A phenylalanine stands out from one helix of the target, a nitroreductase family protein from Peptoniphilus. One turn away lies a glycine, which leaves a shallow hollow in the same helical face.

Target sequence: MEINNFETLENYGVFDVFSSVRYAPSHKNFQPWRFVLKGSEVHAYMVKSDEDSRSLIDMGVILFYMEEMLKTMGIEKKWTIDLKDDGKYYYIGSFTL

Starting binder, a minibinder of 80 residues: MEEEEIDDEFSGILARRAYDYVKAVLRPALNSDSISEEAREIIEEYIEDDDDDDEKISYFYRVVVVHFLPIFYFLRLLRQ

A model of the two together, with the target as the first chain:
Amino acid sequence: MEINNFETLENYGVFDVFSSVRYAPSHKNFQPWRFVLKGSEVHAYMVKSDEDSRSLIDMGVILFYMEEMLKTMGIEKKWTIDLKDDGKYYYIGSFTL
Amino acid sequence: MEEEEIDDEFSGILARRAYDYVKAVLRPALNSDSISEEAREIIEEYIEDDDDDDEKISYFYRVVVVHFLPIFYFLRLLRQ
Repeated sequence: MEINNFETLENYGVFDVFSSVRYAPSHKNFQPWRFVLKGSEVHAYMVKSDEDSRSLIDMGVILFYMEEMLKTMGIEKKWTIDLKDDGKYYYIGSFTL
Repeated sequence: MEEEEIDDEFSGILARRAYDYVKAVLRPALNSDSISEEAREIIEEYIEDDDDDDEKISYFYRVVVVHFLPIFYFLRLLRQ
């Protein structure tokens, strides 16, 4: 988890969603996801590995998990998917808080 | 008895929605030049099967029921 502005997450009322990401299931518990907060935009990245196909499935699972948790809080937000190679990571997508 | 039925129905709906969502998220990856051919082949097989794959859905059921359902239930209790 690479979000480095927890106070901002609390201000938007979504801290519980991001704090629970560490408990989400993944293949071999690899937890390939990384999230970066830029202003009000959350960006999702995937760590590259020998098992990218499994990690891509794990990314789908974590994005679904977060959308469903946001819904339980009354927040209807959807990820915009835009897969790009970004060096050490694949960029997956974003949503605006 | 009645509580168990509700939990099973909810778990099944959630597992199916997770499966469908993952297919929708992975579909743009098929158009990317950035993934390996091996990964592309796996993704193509996963999302382009016209029949529901009981093994794939069973996998998502186990993932959702074991890991996500307790968290969703806990969060709902906090919001009471």

These two target residues are Phe64 and Gly60. The binder lays its first helix across them, while its third helix reaches toward the target's Tyr65 and Met69 and a loop approaches the strands beside them. Every structure and outcome here comes from computation, and no affinity has been measured. Each round mutates the best binder so far, called the reference.

## Round 1: Position 72

Phe72, in the binder's third helix, rests against the target's Glu68 and Met69. What happens when F72N swaps the ring for a small amide?

Predicted binding is unchanged, and the reference stays. Asn72 finds no lasting partner, which suggests that the ring's contacts contribute little.

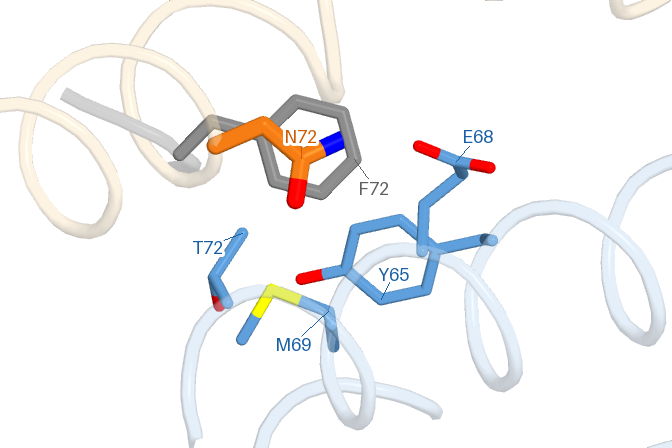
F72N beside the target's Glu68 and Met69, with the old side chain in gray, the new one in orange and target residues in blue. In every panel, a dashed line is a polar contact in that particular model; the text goes by what most predictions agree on, which may be fewer bonds.

## Round 2: Position 14

In the first helix, the binder's Leu14 touches the target's Phe64. How does a ring fare there, with L14F?

The mutation is computed to be neutral and is not kept. Phe14 meets the target's Glu68 as well as Phe64, but the added contact apparently earns nothing.

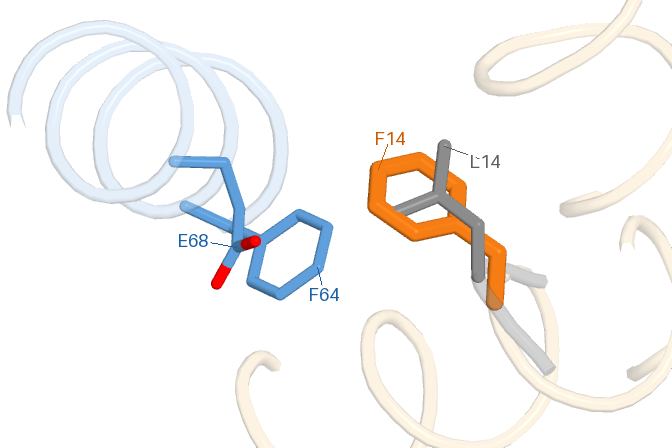
L14F with the target's Phe64 and Glu68.

## Round 3: Position 34

The binder's loop residue Ser34 lies against the target's Asp85 and Tyr90. It hydrogen-bonds to the backbone of Asp85, and its own backbone bonds to Tyr90. What does S34A, which removes the hydroxyl, do?

Predicted affinity increases greatly, and this becomes the reference. Ala34 sits against the target's Lys84 and Asp85 without either hydrogen bond. Elsewhere, the binder's Ile35, Ile43 and Phe68 gain contacts with the target's Tyr90, Ser53 and Phe64, respectively. Releasing the hydroxyl may let the loop, and the binder with it, settle more closely.

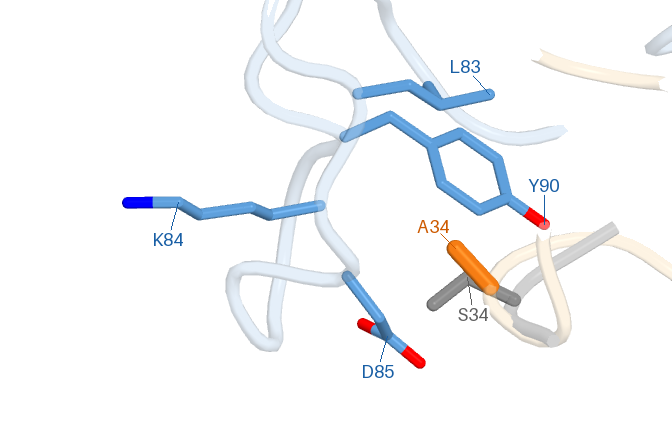
S34A with the target's Lys84, Asp85 and Tyr90.

## Round 4: Position 71

Ile71, in the binder's third helix, leans on the target's Tyr65 and Met69. Does shortening it by one carbon, with I71V, matter?

Predicted binding stays about level, so isoleucine remains. Val71 keeps only Met69, while the binder's Leu75 picks up the target's Asp16. The position seems to tolerate a small trim.

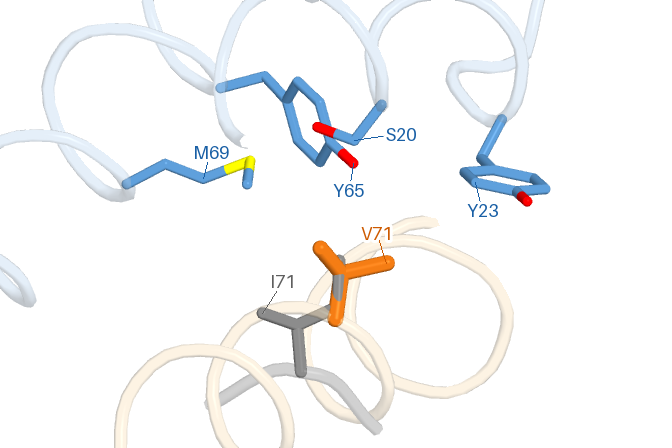
I71V with the target's Tyr65 and Met69.

## Round 5: Positions 21, 34 and 35

The binder's Tyr21 covers the target's Leu63, Phe64 and Glu67, hydrogen-bonding to the last. In the loop, Ala34 touches the target's Lys84 and Asp85, and Ile35 its Leu56 and Tyr90. What follows from Y21W/A34M/I35L?

The set is predicted to impair binding severely and is dropped. Trp21 reaches the target's Trp79 and Ile81 but loses the hydrogen bond, Met34 moves onto Leu83 and Tyr90, and Leu35 only grazes Leu56. The binder's Val22 and Val25 also lose contacts. Added bulk may disturb the helix's seating, though no single mutation can be blamed.

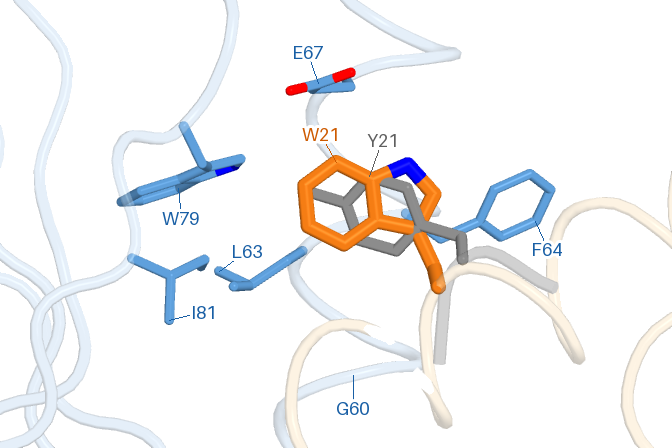
Y21W with the target's Leu63, Phe64, Glu67, Trp79 and Ile81.

## Round 6: Position 18

Ala18, in the binder's first helix, touches only the target's Phe64. How does the interface respond to the larger side chain of A18L?

The mutation is predicted to stabilize the complex and is carried forward. Leu18 contacts the target's Val61 as well as Phe64, probably filling hydrophobic space that alanine leaves empty. The binder's Tyr59 also gains a hydrogen bond to the target's Arg54.

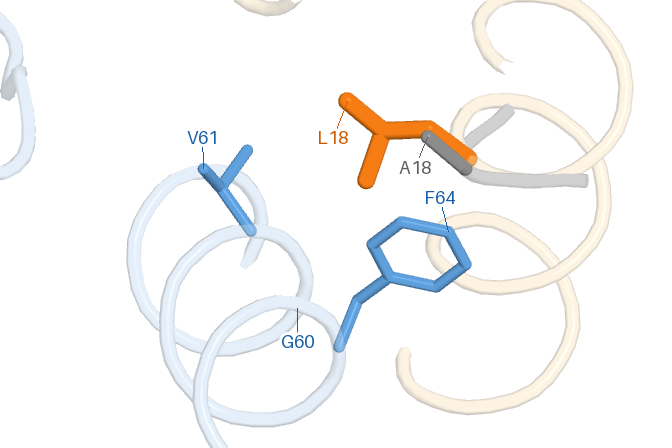
A18L with the target's Gly60, Val61 and Phe64.

## Round 7: Position 22

One turn along, the binder's Val22 sits against the target's Ile57, Gly60 and Val61. What does V22F bring?

Predicted binding is sharply reduced, and valine stays. No reliable arrangement of the complex emerges, so there are no new contacts to read. A plausible explanation is that the hollow at the target's Gly60 is too shallow for a ring.

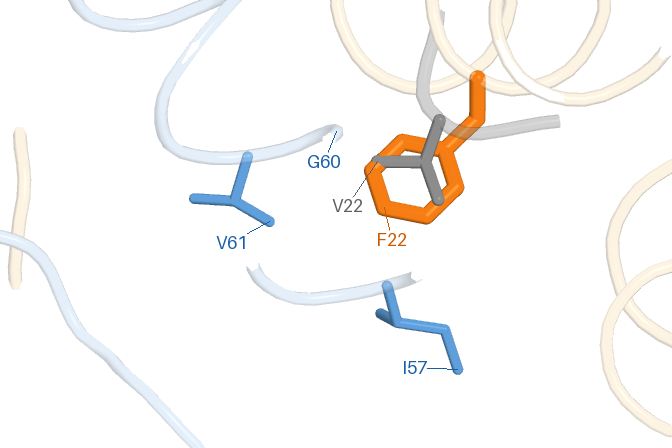
V22F with the target's Ile57, Gly60 and Val61.

## Round 8: Positions 14, 22 and 75

The binder's Leu14 touches the target's Phe64, Val22 occupies the Gly60 hollow, and Leu75 rests on Met69. How does the more polar combination L14Q/V22Y/L75T fare?

It is computed to be highly unfavorable and is discarded. Again the binder has no dependable placement. Since a ring at position 22 is disruptive alone, Tyr22 is the likeliest cause, but the other mutations cannot be judged separately.

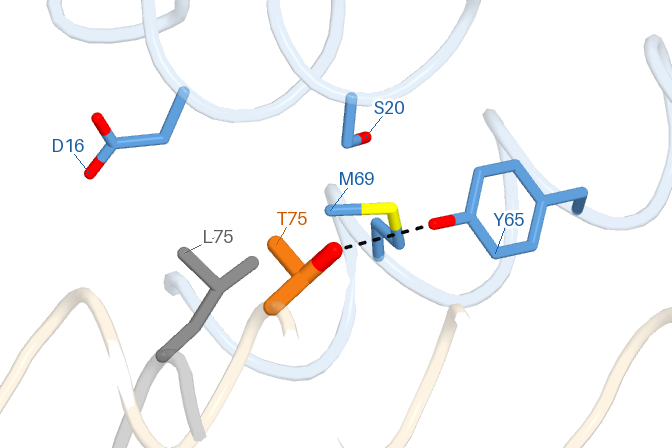
L75T with the target's Asp16, Ser20, Tyr65 and Met69.

## Round 9: Position 26

Farther down the first helix, the binder's Leu26 lies on the target's Leu56 and Ile57. What is the effect of L26Y?

Predicted affinity decreases steeply, so the reference holds. Tyr26 hydrogen-bonds to the backbone of the target's Leu56 and reaches Leu83, and the binder's loop gains hydrogen bonds too. Yet the binder's Val22 loses the target's Ile57 and Val61, and Tyr21 leaves Gly60. The ring may be levering the helix away from its central packing.

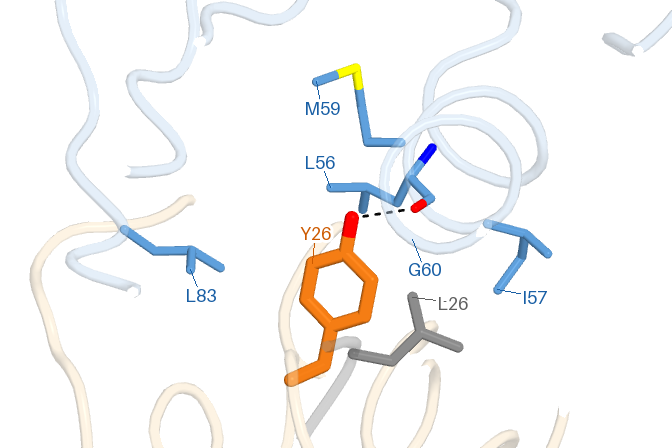
L26Y with the target's Leu56, Ile57, Gly60 and Leu83.

## Round 10: Positions 21, 24 and 28

The binder's Tyr21 spans the target's Gly60, Leu63, Phe64 and Glu67. Ala24 has no regular partner, and Pro28 touches the target's Ile81. What comes of Y21K/A24E/P28A?

Predicted binding is improved, and all three mutations enter the reference. Lys21 keeps the packing on Gly60, Leu63 and Phe64 and forms a salt bridge with Glu67. Glu24 lies against Ile81, which Ala28 only brushes, and the binder's Ala29 gains the target's Leu56. Charge pairing, new packing or a more regular helix without proline could each contribute, so the credit belongs to the set.

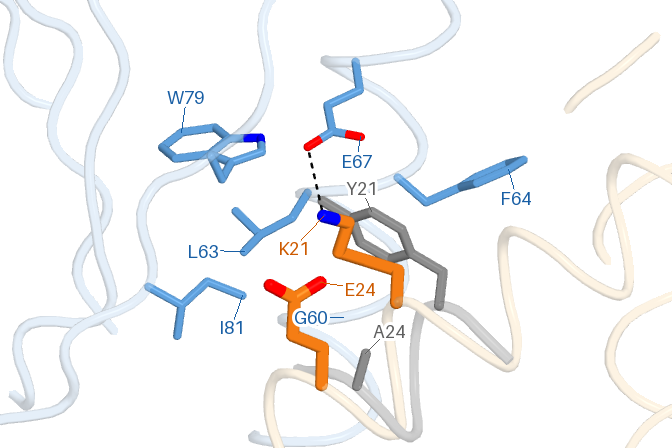
Y21K/A24E with the target's Leu63, Phe64, Glu67 and Ile81.

## Round 11: Position 39

In the second helix, the binder's Ala39 makes only glancing contact with the target's Asp52 and Ser53. Does its methyl group, removed by A39G, count?

The mutation is predicted to destabilize the complex and is left behind. Gly39 still skims Ser53, while the binder's Lys21 loses the target's Leu63 and Ala29 loses Leu56. The local contacts explain little, but glycine's flexibility may loosen the helix.

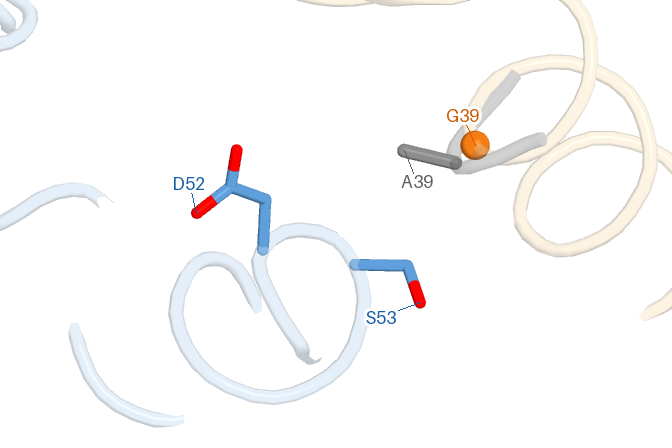
A39G with the target's Asp52 and Ser53.

## Round 12: Positions 22, 43 and 68

The binder's Val22 contacts the target's Ile57 and Gly60, Ile43 touches Ser53, and Phe68 nestles among Phe64, Tyr65, Glu68 and Met69. Where does V22L/I43E/F68L lead?

Predicted binding is greatly reduced, and the set is rejected. The binder shifts: Leu22 only skims the target, Glu43 has no stable contact, and Leu68 moves to the target's Pro25, Val61 and Phe64. The binder's Lys21 and Val25 both leave Gly60. This fits a preference for a small residue at 22, without isolating it.

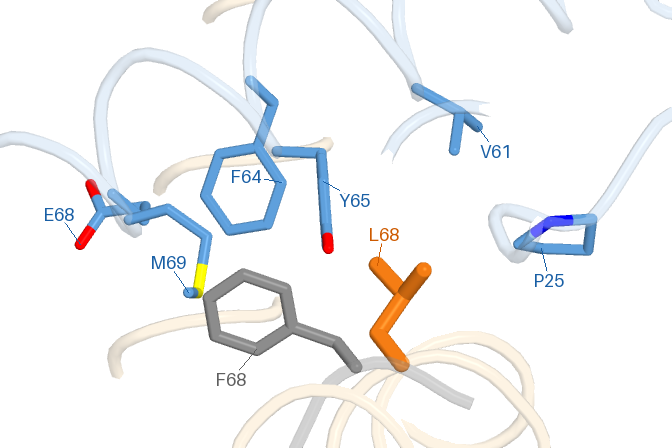
F68L with the target's Pro25, Val61, Phe64, Tyr65 and Met69.

## Round 13: Positions 42, 46 and 60

The binder's Ile42 touches the target's Ser53, while Tyr46 and Phe60 both cover its Ile57. What does I42V/Y46D/F60N make of this patch?

The combination is predicted to impair binding heavily and is not adopted. Val42 keeps Ser53 and Asp46 forms a salt bridge with the target's Arg54, but Asn60 has no steady partner. Both rings are gone from Ile57, and an exposed ion pair probably cannot replace that hydrophobic cover.

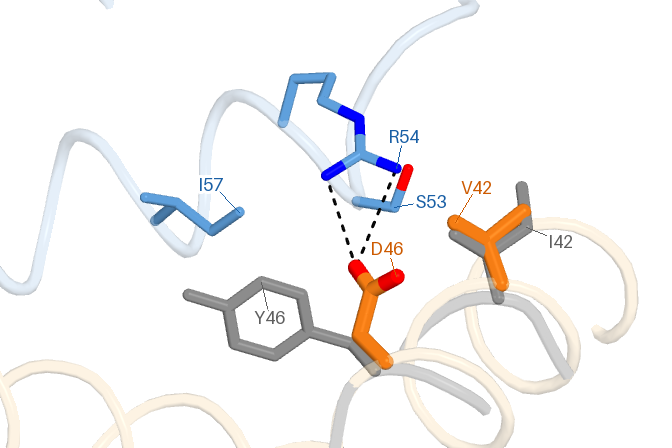
I42V/Y46D with the target's Ser53, Arg54 and Ile57.

## Round 14: Positions 34, 46 and 79

The binder's Ala34 now touches the target's Lys84, Asp85 and Tyr90, Tyr46 lies on Ile57, and Arg79 on Met73. How does A34V/Y46F/R79N compare?

Predicted affinity is essentially unchanged, and the reference stands. Each new residue keeps its predecessor's partners. Val34 adds a backbone hydrogen bond to the target's Tyr90, and Asn79 bonds to the backbone of Thr72. Unless opposing effects cancel, position 34 accepts another small nonpolar residue, and position 46 can do without its hydroxyl.

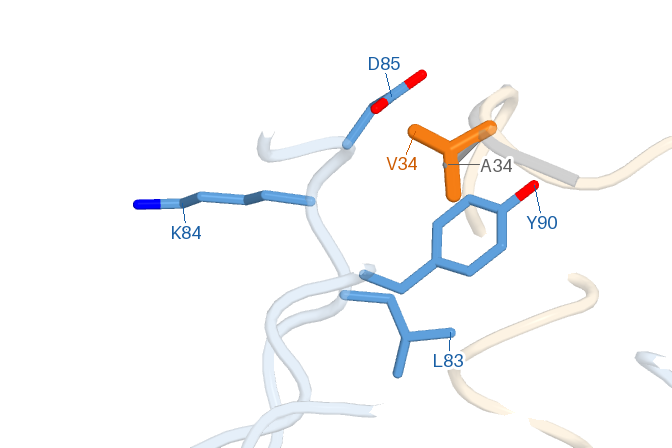
A34V with the target's Lys84, Asp85 and Tyr90.

## Round 15: Position 29

Ala29, late in the binder's first helix, touches the target's Leu56. What happens with the bulkier A29I?

It is computed to be unfavorable, so alanine remains. Ile29 still touches only Leu56. Some neighbors gain contacts, but the binder's Lys21 loses the target's Gly60 and Leu63, and Glu24 loses Ile81. The branched side chain may act as a wedge that tilts the helix.

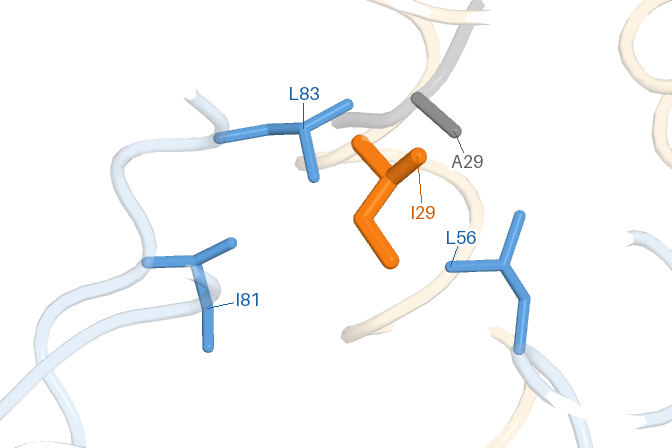
A29I with the target's Leu56, Ile81 and Leu83.

## Round 16: Position 25

The binder's Val25 also faces the target's Gly60. How does a polar residue of similar size fare, with V25N?

The mutation is predicted to leave binding much as it is, and it is not kept. Asn25 touches the target's Leu63 and hydrogen-bonds to the backbone of Leu56. Finding that partner may offset the cost of partly burying an amide.

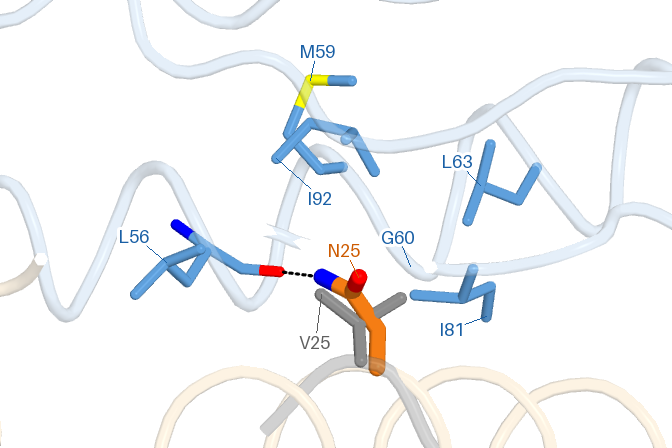
V25N with the target's Leu56, Gly60 and Leu63.

## Round 17: Positions 25, 68 and 78

The binder's Val25 sits on the target's Gly60, Phe68 contacts Phe64, Tyr65, Glu68 and Met69, and Leu78 just brushes Asp16. What results from V25I/F68W/L78M?

Predicted affinity decreases, and the reference is retained. Ile25 extends to the target's Leu63 and Ile81, Trp68 trades Glu68 and Met69 for Val61, and Met78 makes no lasting contact. The binder's Lys21 again loses Gly60 and Leu63. Crowding is a reasonable guess, though its source is unresolved.

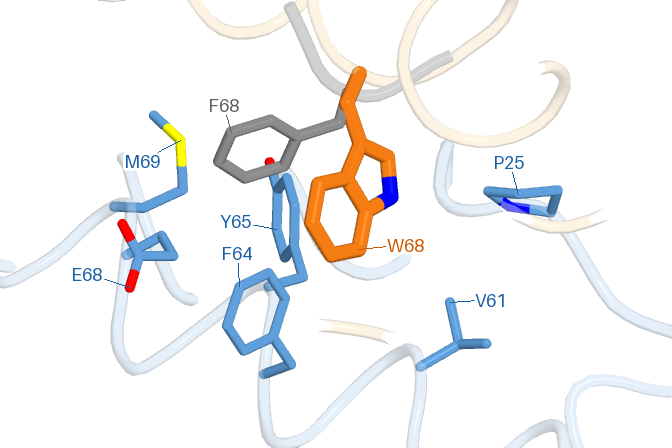
F68W with the target's Val61, Phe64, Tyr65 and Met69.

## Round 18: Position 21

The binder's Lys21 lies along the target's Gly60, Leu63 and Phe64 and pairs with Glu67. What does removing the side chain, with K21G, do?

Predicted binding shows no clear change, so lysine stays. Gly21 has no persistent contact, and the binder's Arg17 loses the target's Phe64. The salt bridge thus looks dispensable and is unlikely to explain the gain in round 10. Likewise, Lys21's lost contacts in other rounds probably signal a moved helix more than they cause the decline.

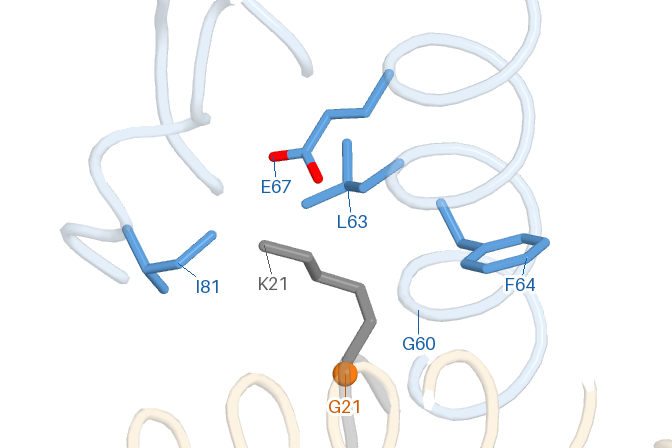
K21G with the target's Gly60, Leu63, Phe64 and Glu67.

## What the target wants

The best design is the reference from round 10. It carries A18L/Y21K/A24E/P28A/S34A, and its predicted binding is far better than that of the start, with a confidently modelled interface.

Final sequence: MEEEEIDDEFSGILARRLYDKVKEVLRAALNSDAISEEAREIIEEYIEDDDDDDEKISYFYRVVVVHFLPIFYFLRLLRQ

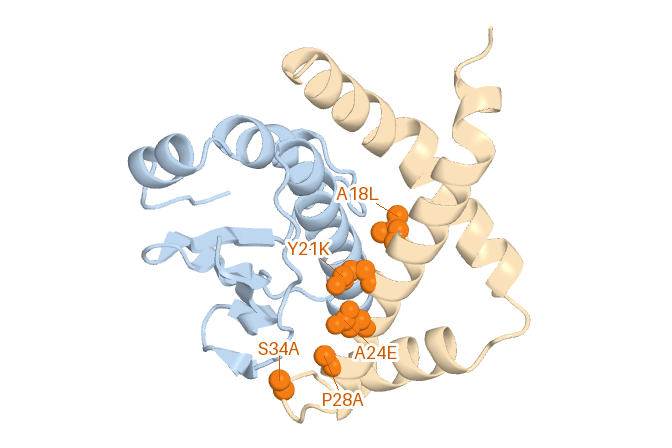
The final complex, with the target in pale blue, the binder in pale orange and side chains that differ from the start as orange spheres.

The predictions favor a first helix fitted closely to the target's hydrophobic stretch from Leu56 to Phe64. On the binder, that means leucine at 18 against the target's Val61 and Phe64, compact valine at 22 over Gly60, leucine at 26 and alanine at 29. They also favor a small nonpolar residue at loop position 34 and alanine over glycine at 39. Rings at 46 and 60 over the target's Ile57, and phenylalanine at 68, appear worth keeping, although that evidence comes from combined mutations.

Binder positions 14, 21, 25, 71 and 72 each tolerate at least one substitution. The changes to avoid are rings at 22 or 26, extra bulk at 29, and trading hydrophobic cover for polar contacts. In these models, an added hydrogen bond or salt bridge seems to matter less than how well the helix sits.